A histidine in a short helix is the landmark of this site, with several side chains of the starting binder gathered around it. The target is a FeoA-like domain-containing protein from Mucispirillum, annotated as a ferrous iron transporter component, and the binder is a nanobody (VHH). Every structure and every effect on binding described here comes from computer prediction, not from laboratory measurement.

Target sequence: MKLSDAVANNTYIISSLSCDNHSDTLRISALGFIPGSKIKLLQSSPYKICVIGSGKIAISDNMADMINVEK

Starting binder: QVQLQQSGGGLVQAGGSLRLSCAASGRISSIHIVGWFRQAPGKEREFVGGIILSDGDTTYADSVRGRFTISRDDAKATVYLQMNSLKPEDTAVYYCATDKITRRGGTNIYTFIWGQGTQVTVSS

The two are predicted to dock like this:
Amino acid sequence: MKLSDAVANNTYIISSLSCDNHSDTLRISALGFIPGSKIKLLQSSPYKICVIGSGKIAISDNMADMINVEK
Amino acid sequence: QVQLQQSGGGLVQAGGSLRLSCAASGRISSIHIVGWFRQAPGKEREFVGGIILSDGDTTYADSVRGRFTISRDDAKATVYLQMNSLKPEDTAVYYCATDKITRRGGTNIYTFIWGQGTQVTVSS
């Protein structure tokens, strides 16, 4: 499923990235969204907040649509 | 399929340098990026830097910018991570990765193929 459809207060594993180009893949990875890694979704509305490692990041709906996750 | 073989790790004193290698074999015409990642004990794997193979454009994590440089040797199908001014916090297992792409409905679906990992230890 897309991270954009994910439920808050859950931990997911990133399965893959759905990107239009190779540089978006590197940018998303540089923010910590790496296939095989765990993330925790703290909030899904009005905008998404994720915990990645020790940091928190707010992400756009467009970026969340590029990230595929599984529980 | 593509395989990645890593080399070049080890123990070095703070302020020192190491060069890591990531050699690709197999269907190397099918890969488009190479990324470097690292994982310290008890932490999630983090991005270090990457290169787009078509144009050589590079990206680095803020923590390593100005100290680490990615280069390549196309004849050897090898990407390098030059690590300078090493710090104890750079201690980790370093991984290289490349893309595996499946195209679906006009969208690229990226997963990674990983190298085996190389330990880098920086003593204070």

Residues are numbered sequentially along each chain, not by an antibody scheme. The histidine is target His22, and its helical stretch includes Thr25, Leu26, Ser29 and Ala30. The binder's CDR1 and CDR2 loops meet this helix, while CDR3 runs along the neighboring strand, target Ser16 to Cys19. Framework residues Phe37, Phe47 and Trp114 together cover target Ser29, Ala30 and Ile34.

Each mutant is made from the best design so far, called the parent, and compared with it.

## Gly50Leu

Binder Gly50, in CDR2, only grazes target Leu26. The predicted outcome of Gly50Leu for engagement of the target is a large loss, and the parent stays. No reliable bound structure emerges. Two leucines might seem natural partners, but the glycine probably marks a spot with no room for a branched side chain.

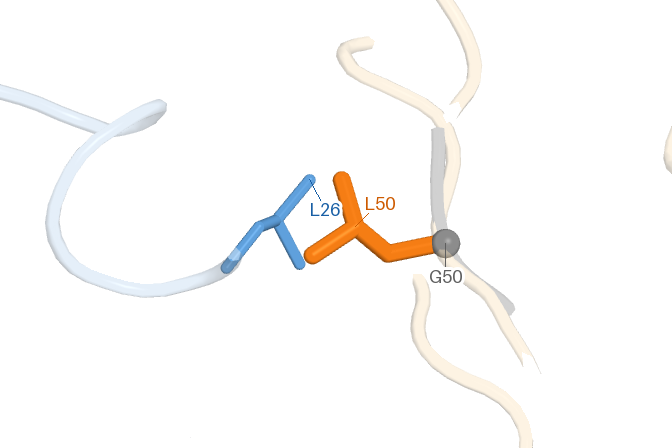
Gly50Leu laid onto the parent's pose near target Leu26, with the old side chain gray, the new one orange and target residues blue. The close-ups each come from a single predicted structure, whose polar contacts are dashed; the text follows the consensus of the predictions, so the two can differ.

## Ile28Thr

Binder Ile28, in CDR1, makes no lasting contact with the target. With Ile28Thr, predicted binding comes out about equal to the parent's, so the change is not adopted. Threonine makes no lasting contact either, which likely explains why added polarity matters so little here.

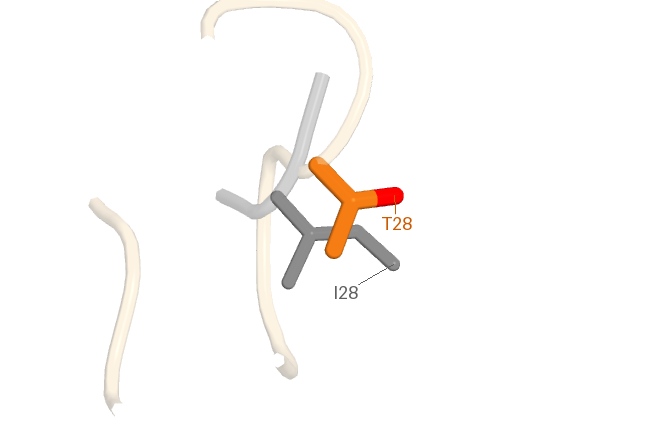
Ile28Thr, with no target residue close enough to be drawn.

## Gly50Asp

Gly50Asp puts a short, charged side chain where the binder's glycine brushes target Leu26. If it is applied, binding is expected to go down sharply, and the parent is kept. The model cannot settle on a complex. Crowding is again a plausible cause, perhaps compounded by burying a carboxylate against a hydrophobic residue.

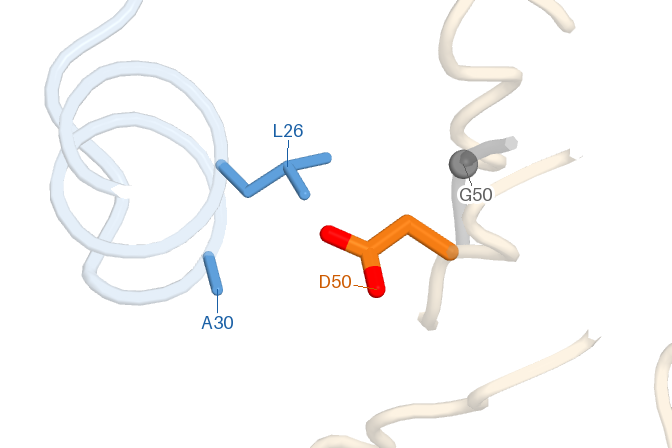
Gly50Asp with target Leu26 and Ala30.

## Gly50Ser

Gly50Ser offers a small, uncharged side chain at the same light contact with target Leu26. Versus the parent, it is predicted to bind far worse and is dropped. The binder again has no dependable placement. Since hydrophobic, charged and small polar replacements all fare alike, the position appears to need glycine itself, for close approach or for backbone geometry.

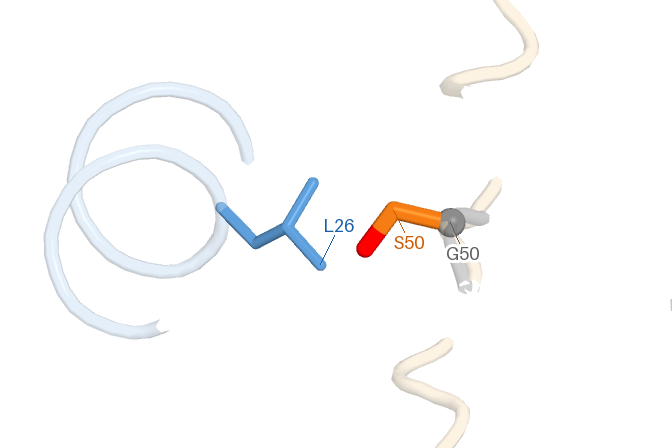
Gly50Ser laid onto the parent's pose near target Leu26.

## Ile33Thr

Binder Ile33, in CDR1, rests against target His22, Thr25 and Leu26. Swapping in Ile33Thr is predicted to leave a stronger binder, and this mutant becomes the parent.

Thr33 keeps the contacts with His22 and Leu26 but gives up Thr25. Binder Asp99, in CDR3, now lies against target His22 and hydrogen-bonds to both it and Thr25. Meanwhile, binder Tyr110 loses its hydrogen bond to His22, and binder Thr107 eases away from target Ser18. The smaller, more polar threonine probably lets the aspartate reach these partners, so a change can pay off through a neighbor.

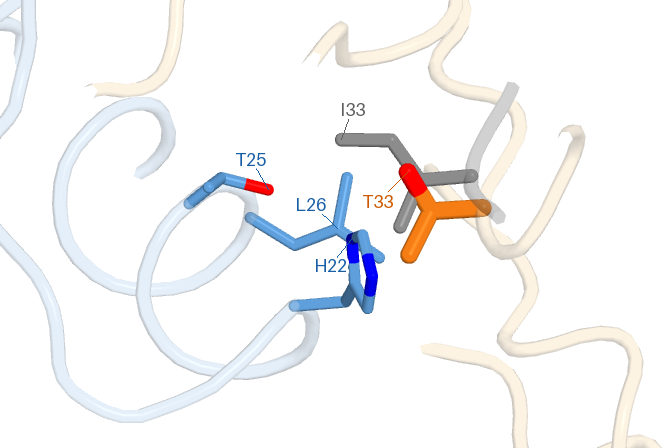
Ile33Thr with target His22, Thr25 and Leu26.

## Asp99Tyr

Asp99Tyr replaces the binder's hydrogen-bonding partner for target His22 and Thr25 with an aromatic ring. The computed outcome is a loss, so Asp99 stays.

Tyr99 lies against target Thr25 and Leu26 and hydrogen-bonds to Ser29. Binder Phe47 and Ile52 gain contacts with the helix, but binder Thr33 loses target His22 and binder Tyr110 loses target Asn21. The added packing apparently cannot repay the loss of the aspartate's hydrogen bonds.

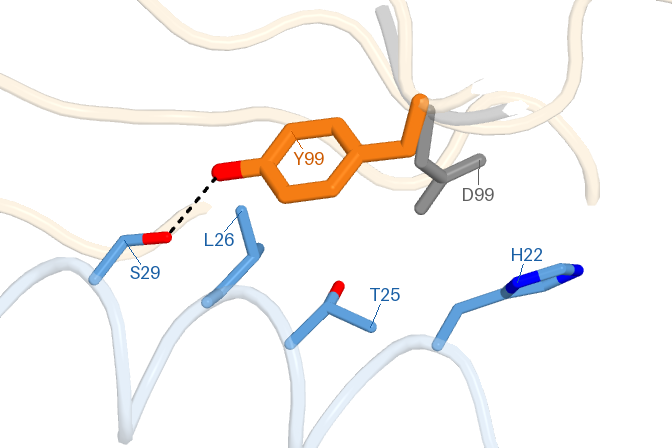
Asp99Tyr with target His22, Thr25, Leu26 and Ser29.

## His32Asn + Phe112Ile

Binder His32, in CDR1, touches target His22, while binder Phe112, in CDR3, covers target Thr25 and Pro35. With His32Asn + Phe112Ile, modelled binding comes out much weaker than the parent's, and neither change is kept. No convincing complex is found. Losing a flat ring against proline could be costly, but the two effects cannot be separated.

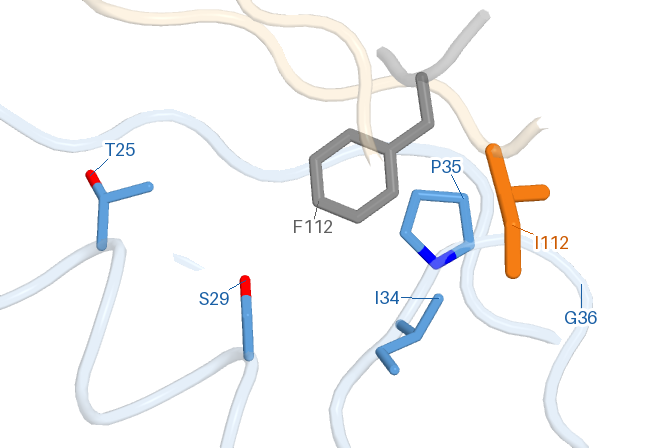
Phe112Ile with target Thr25, Ser29, Ile34, Pro35 and Gly36.

## Asp99Glu

Asp99Glu keeps the charge of the binder residue that bonds to target His22 and Thr25, but adds a methylene group. If it is applied, binding is predicted to go down, and the parent stands.

Glu99 makes hydrogen bonds to the same partners. Binder Ile52, Thr107 and Phe112 gain contacts with target Leu26, Ser18 and Ile34, respectively, while binder Tyr110 loses target Asn21. These contacts do not readily explain the loss, though the longer chain may fit with more strain.

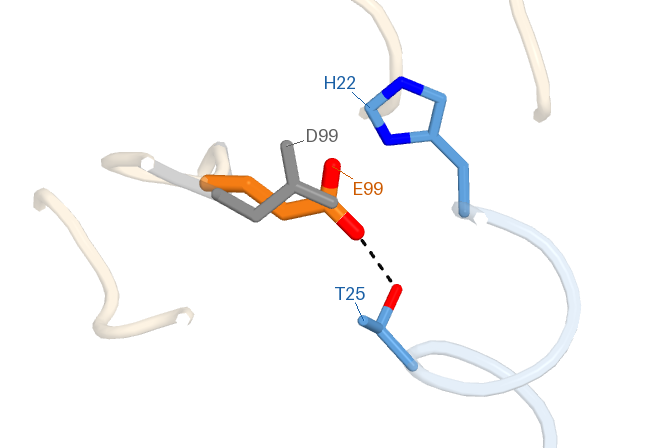
Asp99Glu with target His22 and Thr25.

## His32Ser + Gly35Met

In the binder's CDR1, His32 meets target His22 and Gly35 skims target Leu26. Versus the parent, His32Ser + Gly35Met is predicted to bind about equally well and is not carried forward.

Ser32 touches and hydrogen-bonds to His22, and Met35 settles against Leu26, while binder Thr111 loses target Ser16. The changes may be individually neutral or may offset each other. At least in this pairing, position 32 can do without histidine, and position 35 accepts bulk that position 50 does not.

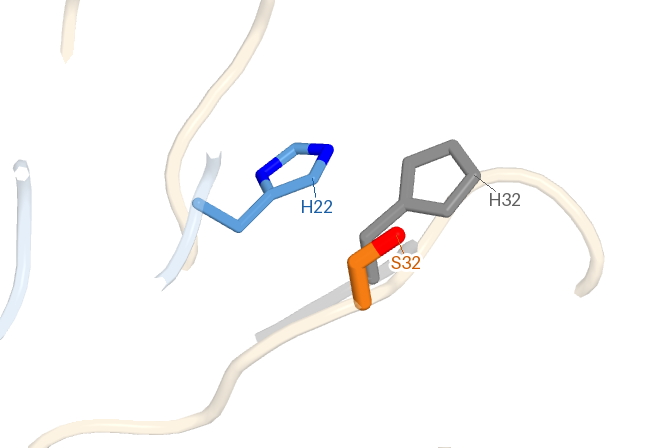
His32Ser with target His22.

## Asp99Lys + Phe112Tyr

Binder Asp99 bonds to target His22 and Thr25, and binder Phe112 lies over target Thr25 and Pro35. Swapping in Asp99Lys + Phe112Tyr is expected to leave a much weaker binder, so both are discarded. The prediction yields no trustworthy pose. A long, positive lysine seems a poor substitute for a short hydrogen-bond acceptor, but the new hydroxyl at 112 may also contribute.

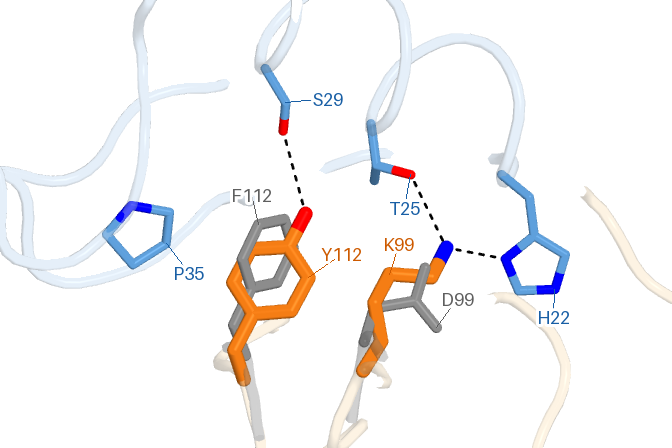
Asp99Lys + Phe112Tyr with target His22, Thr25, Ser29 and Pro35.

## Tyr110Leu

Binder Tyr110, in CDR3, forms a backbone hydrogen bond with target Leu17 and nestles among Leu17, Cys19, Asn21, His22 and Thr25. The predicted outcome of Tyr110Leu is a large loss, and the parent is unchanged. The binder no longer docks in a well-defined way. Leucine is hydrophobic, but it probably lacks the reach and flat face needed to fill this space between strand and helix.

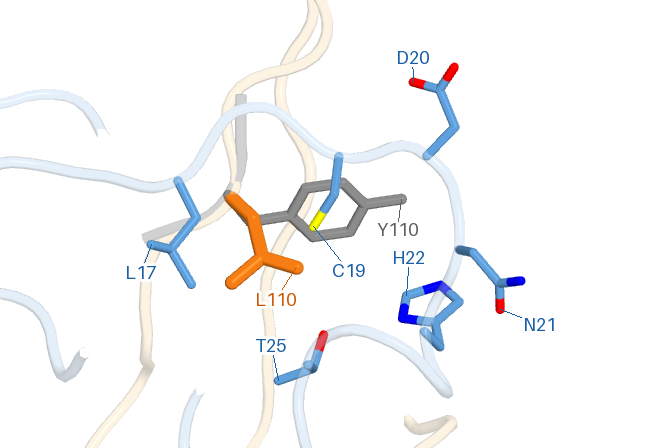
Tyr110Leu with target Leu17, Cys19, Asp20, Asn21, His22 and Thr25.

## Ile51Trp + Thr107Ser

Both binder residues make only glancing contacts, Ile51 in CDR2 with target Leu26 and Thr107 in CDR3 with target Ser18. With Ile51Trp + Thr107Ser, computed binding comes out far weaker than the parent's, and the pair is set aside. No credible bound arrangement results. A bulky tryptophan next to binder Gly50 is the more obvious suspect, although neither change is tested alone.

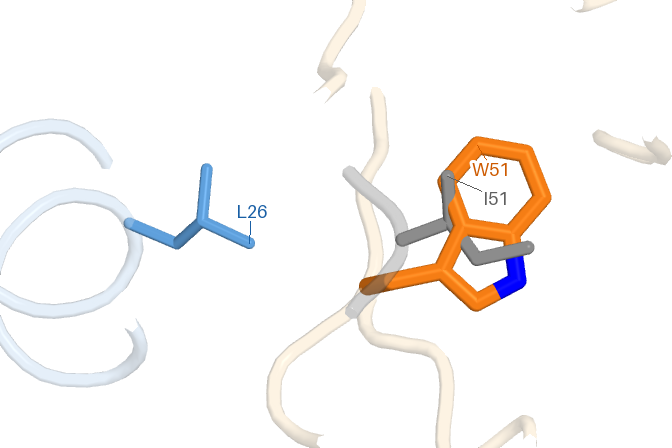
Ile51Trp laid onto the parent's pose near target Leu26.

## Tyr110Phe

Tyr110Phe removes just the hydroxyl from the binder ring that sits among target Leu17, Cys19, Asn21, His22 and Thr25. If it is applied, binding is expected to go up, and this mutant is the new parent.

Phe110 keeps the backbone hydrogen bond to Leu17. Its packing shifts from Leu17 to include target Asp20, with the other partners retained. The tyrosine's hydrogen bond to His22 is already absent after Ile33Thr, so phenylalanine plausibly preserves the fit while avoiding the burial of an unpartnered hydroxyl.

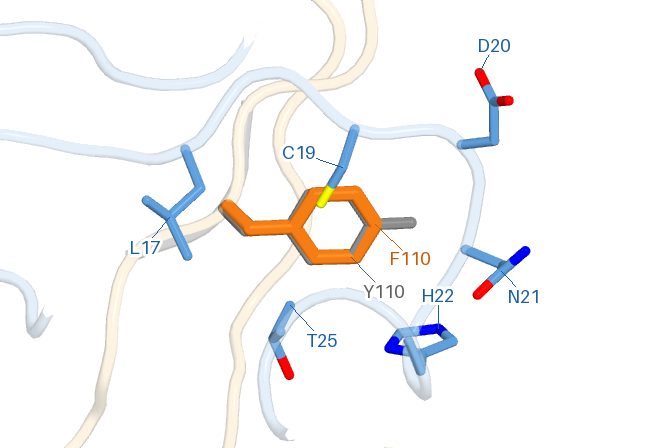
Tyr110Phe with target Leu17, Cys19, Asp20, Asn21, His22 and Thr25.

## Phe110Met

Binder Phe110 now lies along target Cys19 to His22 and against Thr25. Versus the parent, Phe110Met is predicted to bind far worse, so phenylalanine remains. The model finds no secure placement for the binder. Flexible methionine does no better than leucine at replacing the ring, which suggests that shape matters beyond hydrophobicity.

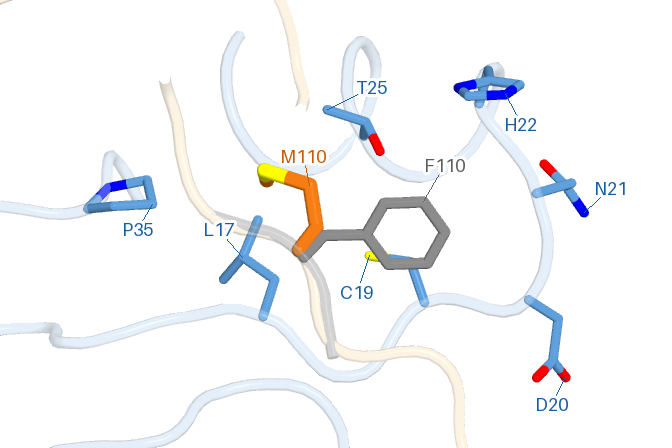
Phe110Met with target Leu17, Cys19, Asp20, Asn21, His22, Thr25 and Pro35.

## Ile28Thr + Thr111Val

Binder Ile28 still has no regular partner on the target, while binder Thr111, in CDR3, leans on target Ser16. Swapping in Ile28Thr + Thr111Val is predicted to leave a stronger binder, and both changes pass into the parent.

Thr28 stays clear of the target. Val111 only brushes target Ser15 and Ser16, but binder Phe112 gains a contact with target Leu17. Because Ile28Thr alone makes little difference in the starting design, valine is the likelier contributor, though it is not tested separately. It favors extended backbones and may help seat CDR3 along the target strand.

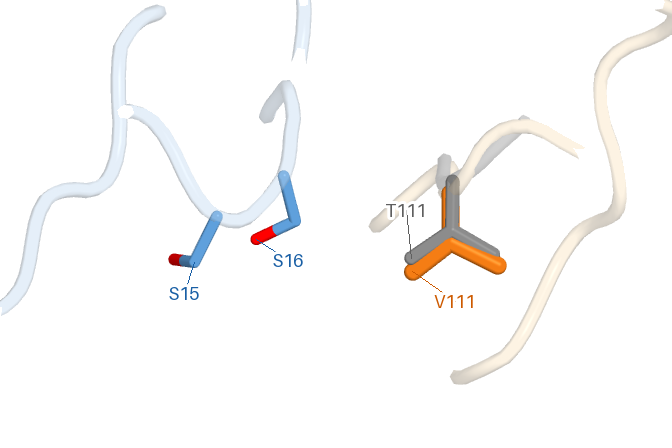
Thr111Val with target Ser15 and Ser16.

## Asp99Glu in the current parent

Binder Asp99 still touches and hydrogen-bonds to target His22 and Thr25. The modelled outcome of Asp99Glu in this background is a large loss, and aspartate is retained.

Glu99 keeps the hydrogen bonds but no longer packs against His22. Binder Ile52 gains target Leu26, while binder Phe110 loses target Asp20 and binder Phe112 loses target Thr25. In both backgrounds, the extra length seems to disturb the seating of CDR3 even though the polar partners are preserved.

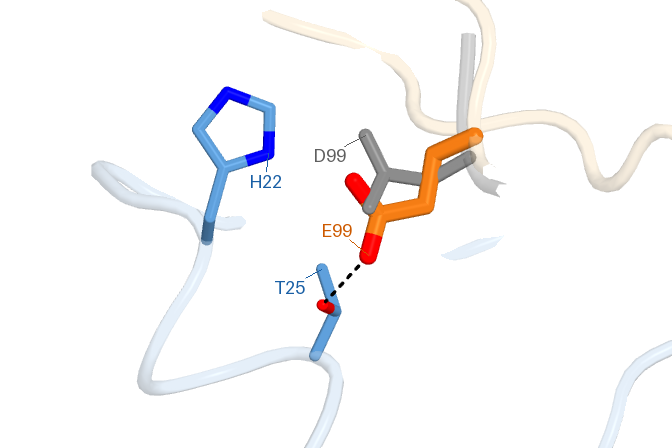
Asp99Glu with target His22 and Thr25.

## Asn108Tyr + Ile109Leu

In CDR3, binder Asn108 pairs backbone to backbone with target Cys19 and also hydrogen-bonds to the backbone of target Asp20. Binder Ile109 lightly touches target Ser16, Leu17, Ser18 and Asn68. With Asn108Tyr + Ile109Leu, predicted binding comes out much weaker, and the parent holds.

Tyr108 has no lasting target contact, while Leu109 rests on Ser18. Binder Phe110 loses target Asp20, and binder Phe112 loses target Leu17. The pairing along the strand appears to loosen, though either change could be responsible.

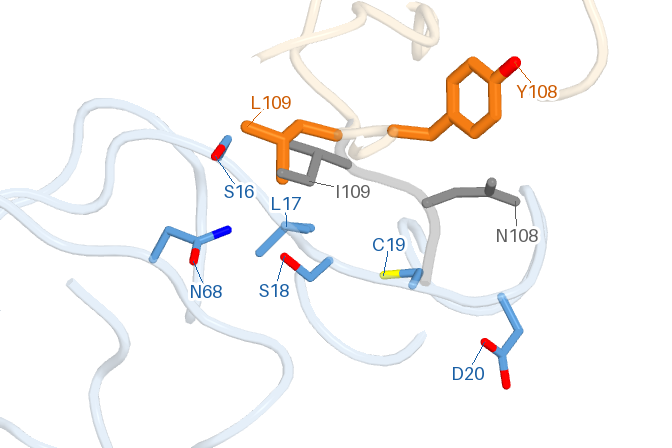
Asn108Tyr + Ile109Leu with target Ser16, Leu17, Ser18, Cys19, Asp20 and Asn68.

## Thr33His

Binder Thr33 sits against target His22 and Leu26. If Thr33His is applied, binding is expected to fall steeply, so threonine stays. No well-supported complex is obtained. Histidine is polar too, but its ring probably crowds the helix and binder Asp99, consistent with the preference for threonine over the larger isoleucine.

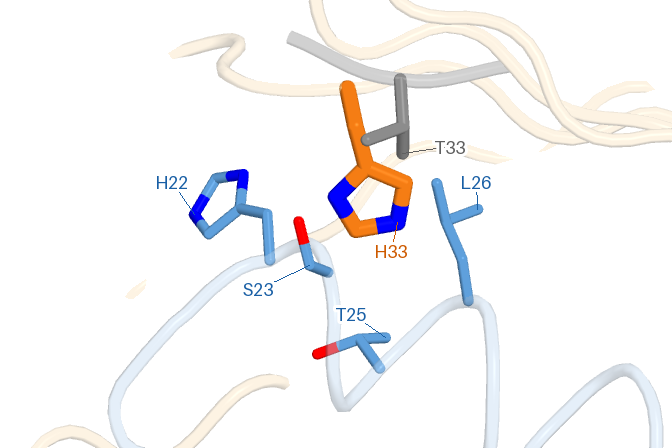
Thr33His with target His22, Ser23, Thr25 and Leu26.

## Phe110Trp

Phe110Trp enlarges the binder ring that contacts target Cys19 to His22 and Thr25. Versus the parent, it is predicted to bind far worse and is not adopted. The binder's position becomes uncertain. The site accommodates tyrosine and phenylalanine, so the fused rings of tryptophan are probably too wide.

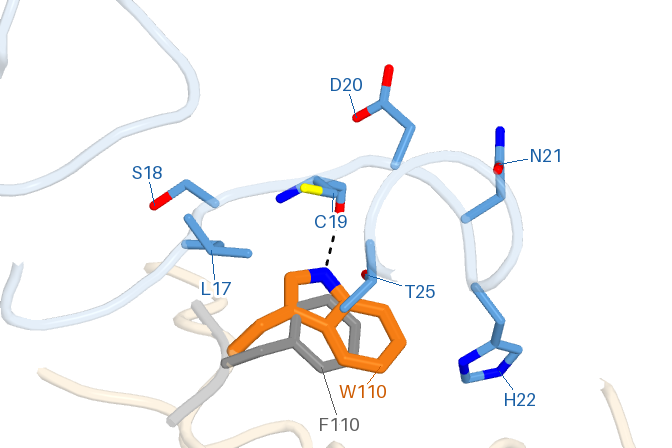
Phe110Trp with target Leu17, Ser18, Cys19, Asp20, Asn21, His22 and Thr25.

## What this target wants

The best design overall carries Ile28Thr + Ile33Thr + Tyr110Phe + Thr111Val. It is predicted to bind far better than the starting design, and its interface is modelled with confidence.

Final binder: QVQLQQSGGGLVQAGGSLRLSCAASGRTSSIHTVGWFRQAPGKEREFVGGIILSDGDTTYADSVRGRFTISRDDAKATVYLQMNSLKPEDTAVYYCATDKITRRGGTNIFVFIWGQGTQVTVSS

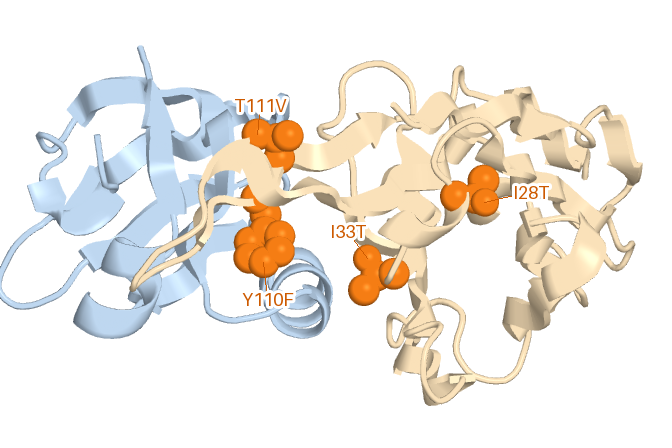
The whole final complex, with the target pale blue, the binder pale orange and the side chains that differ from the start as orange spheres.

Around target His22 and Thr25, the predictions favor a close fit: a small threonine at binder position 33, a short aspartate at 99 to make the hydrogen bonds, and a plain phenyl ring at 110. Along the target strand, they favor retaining the backbone hydrogen bonds from binder Asn108 to Cys19 and from binder Phe110 to Leu17, probably helped by valine at 111.

Binder Phe112 covers target Leu17, Thr25 and Pro35 and seems worth keeping, although it is only changed in pairs. The framework adds aromatic contacts from Phe37, Phe47 and Trp114, and its Glu44 hydrogen-bonds to the backbone of target Lys38, but none of these is varied. Binder position 28 appears permissive, as do 32 and 35 in one combination.

The predictions argue against replacing Gly50, putting a ring at 33, lengthening the side chain at 99, or using an aliphatic or oversized residue at 110. At these positions, matching the available space appears to matter more than adding contacts.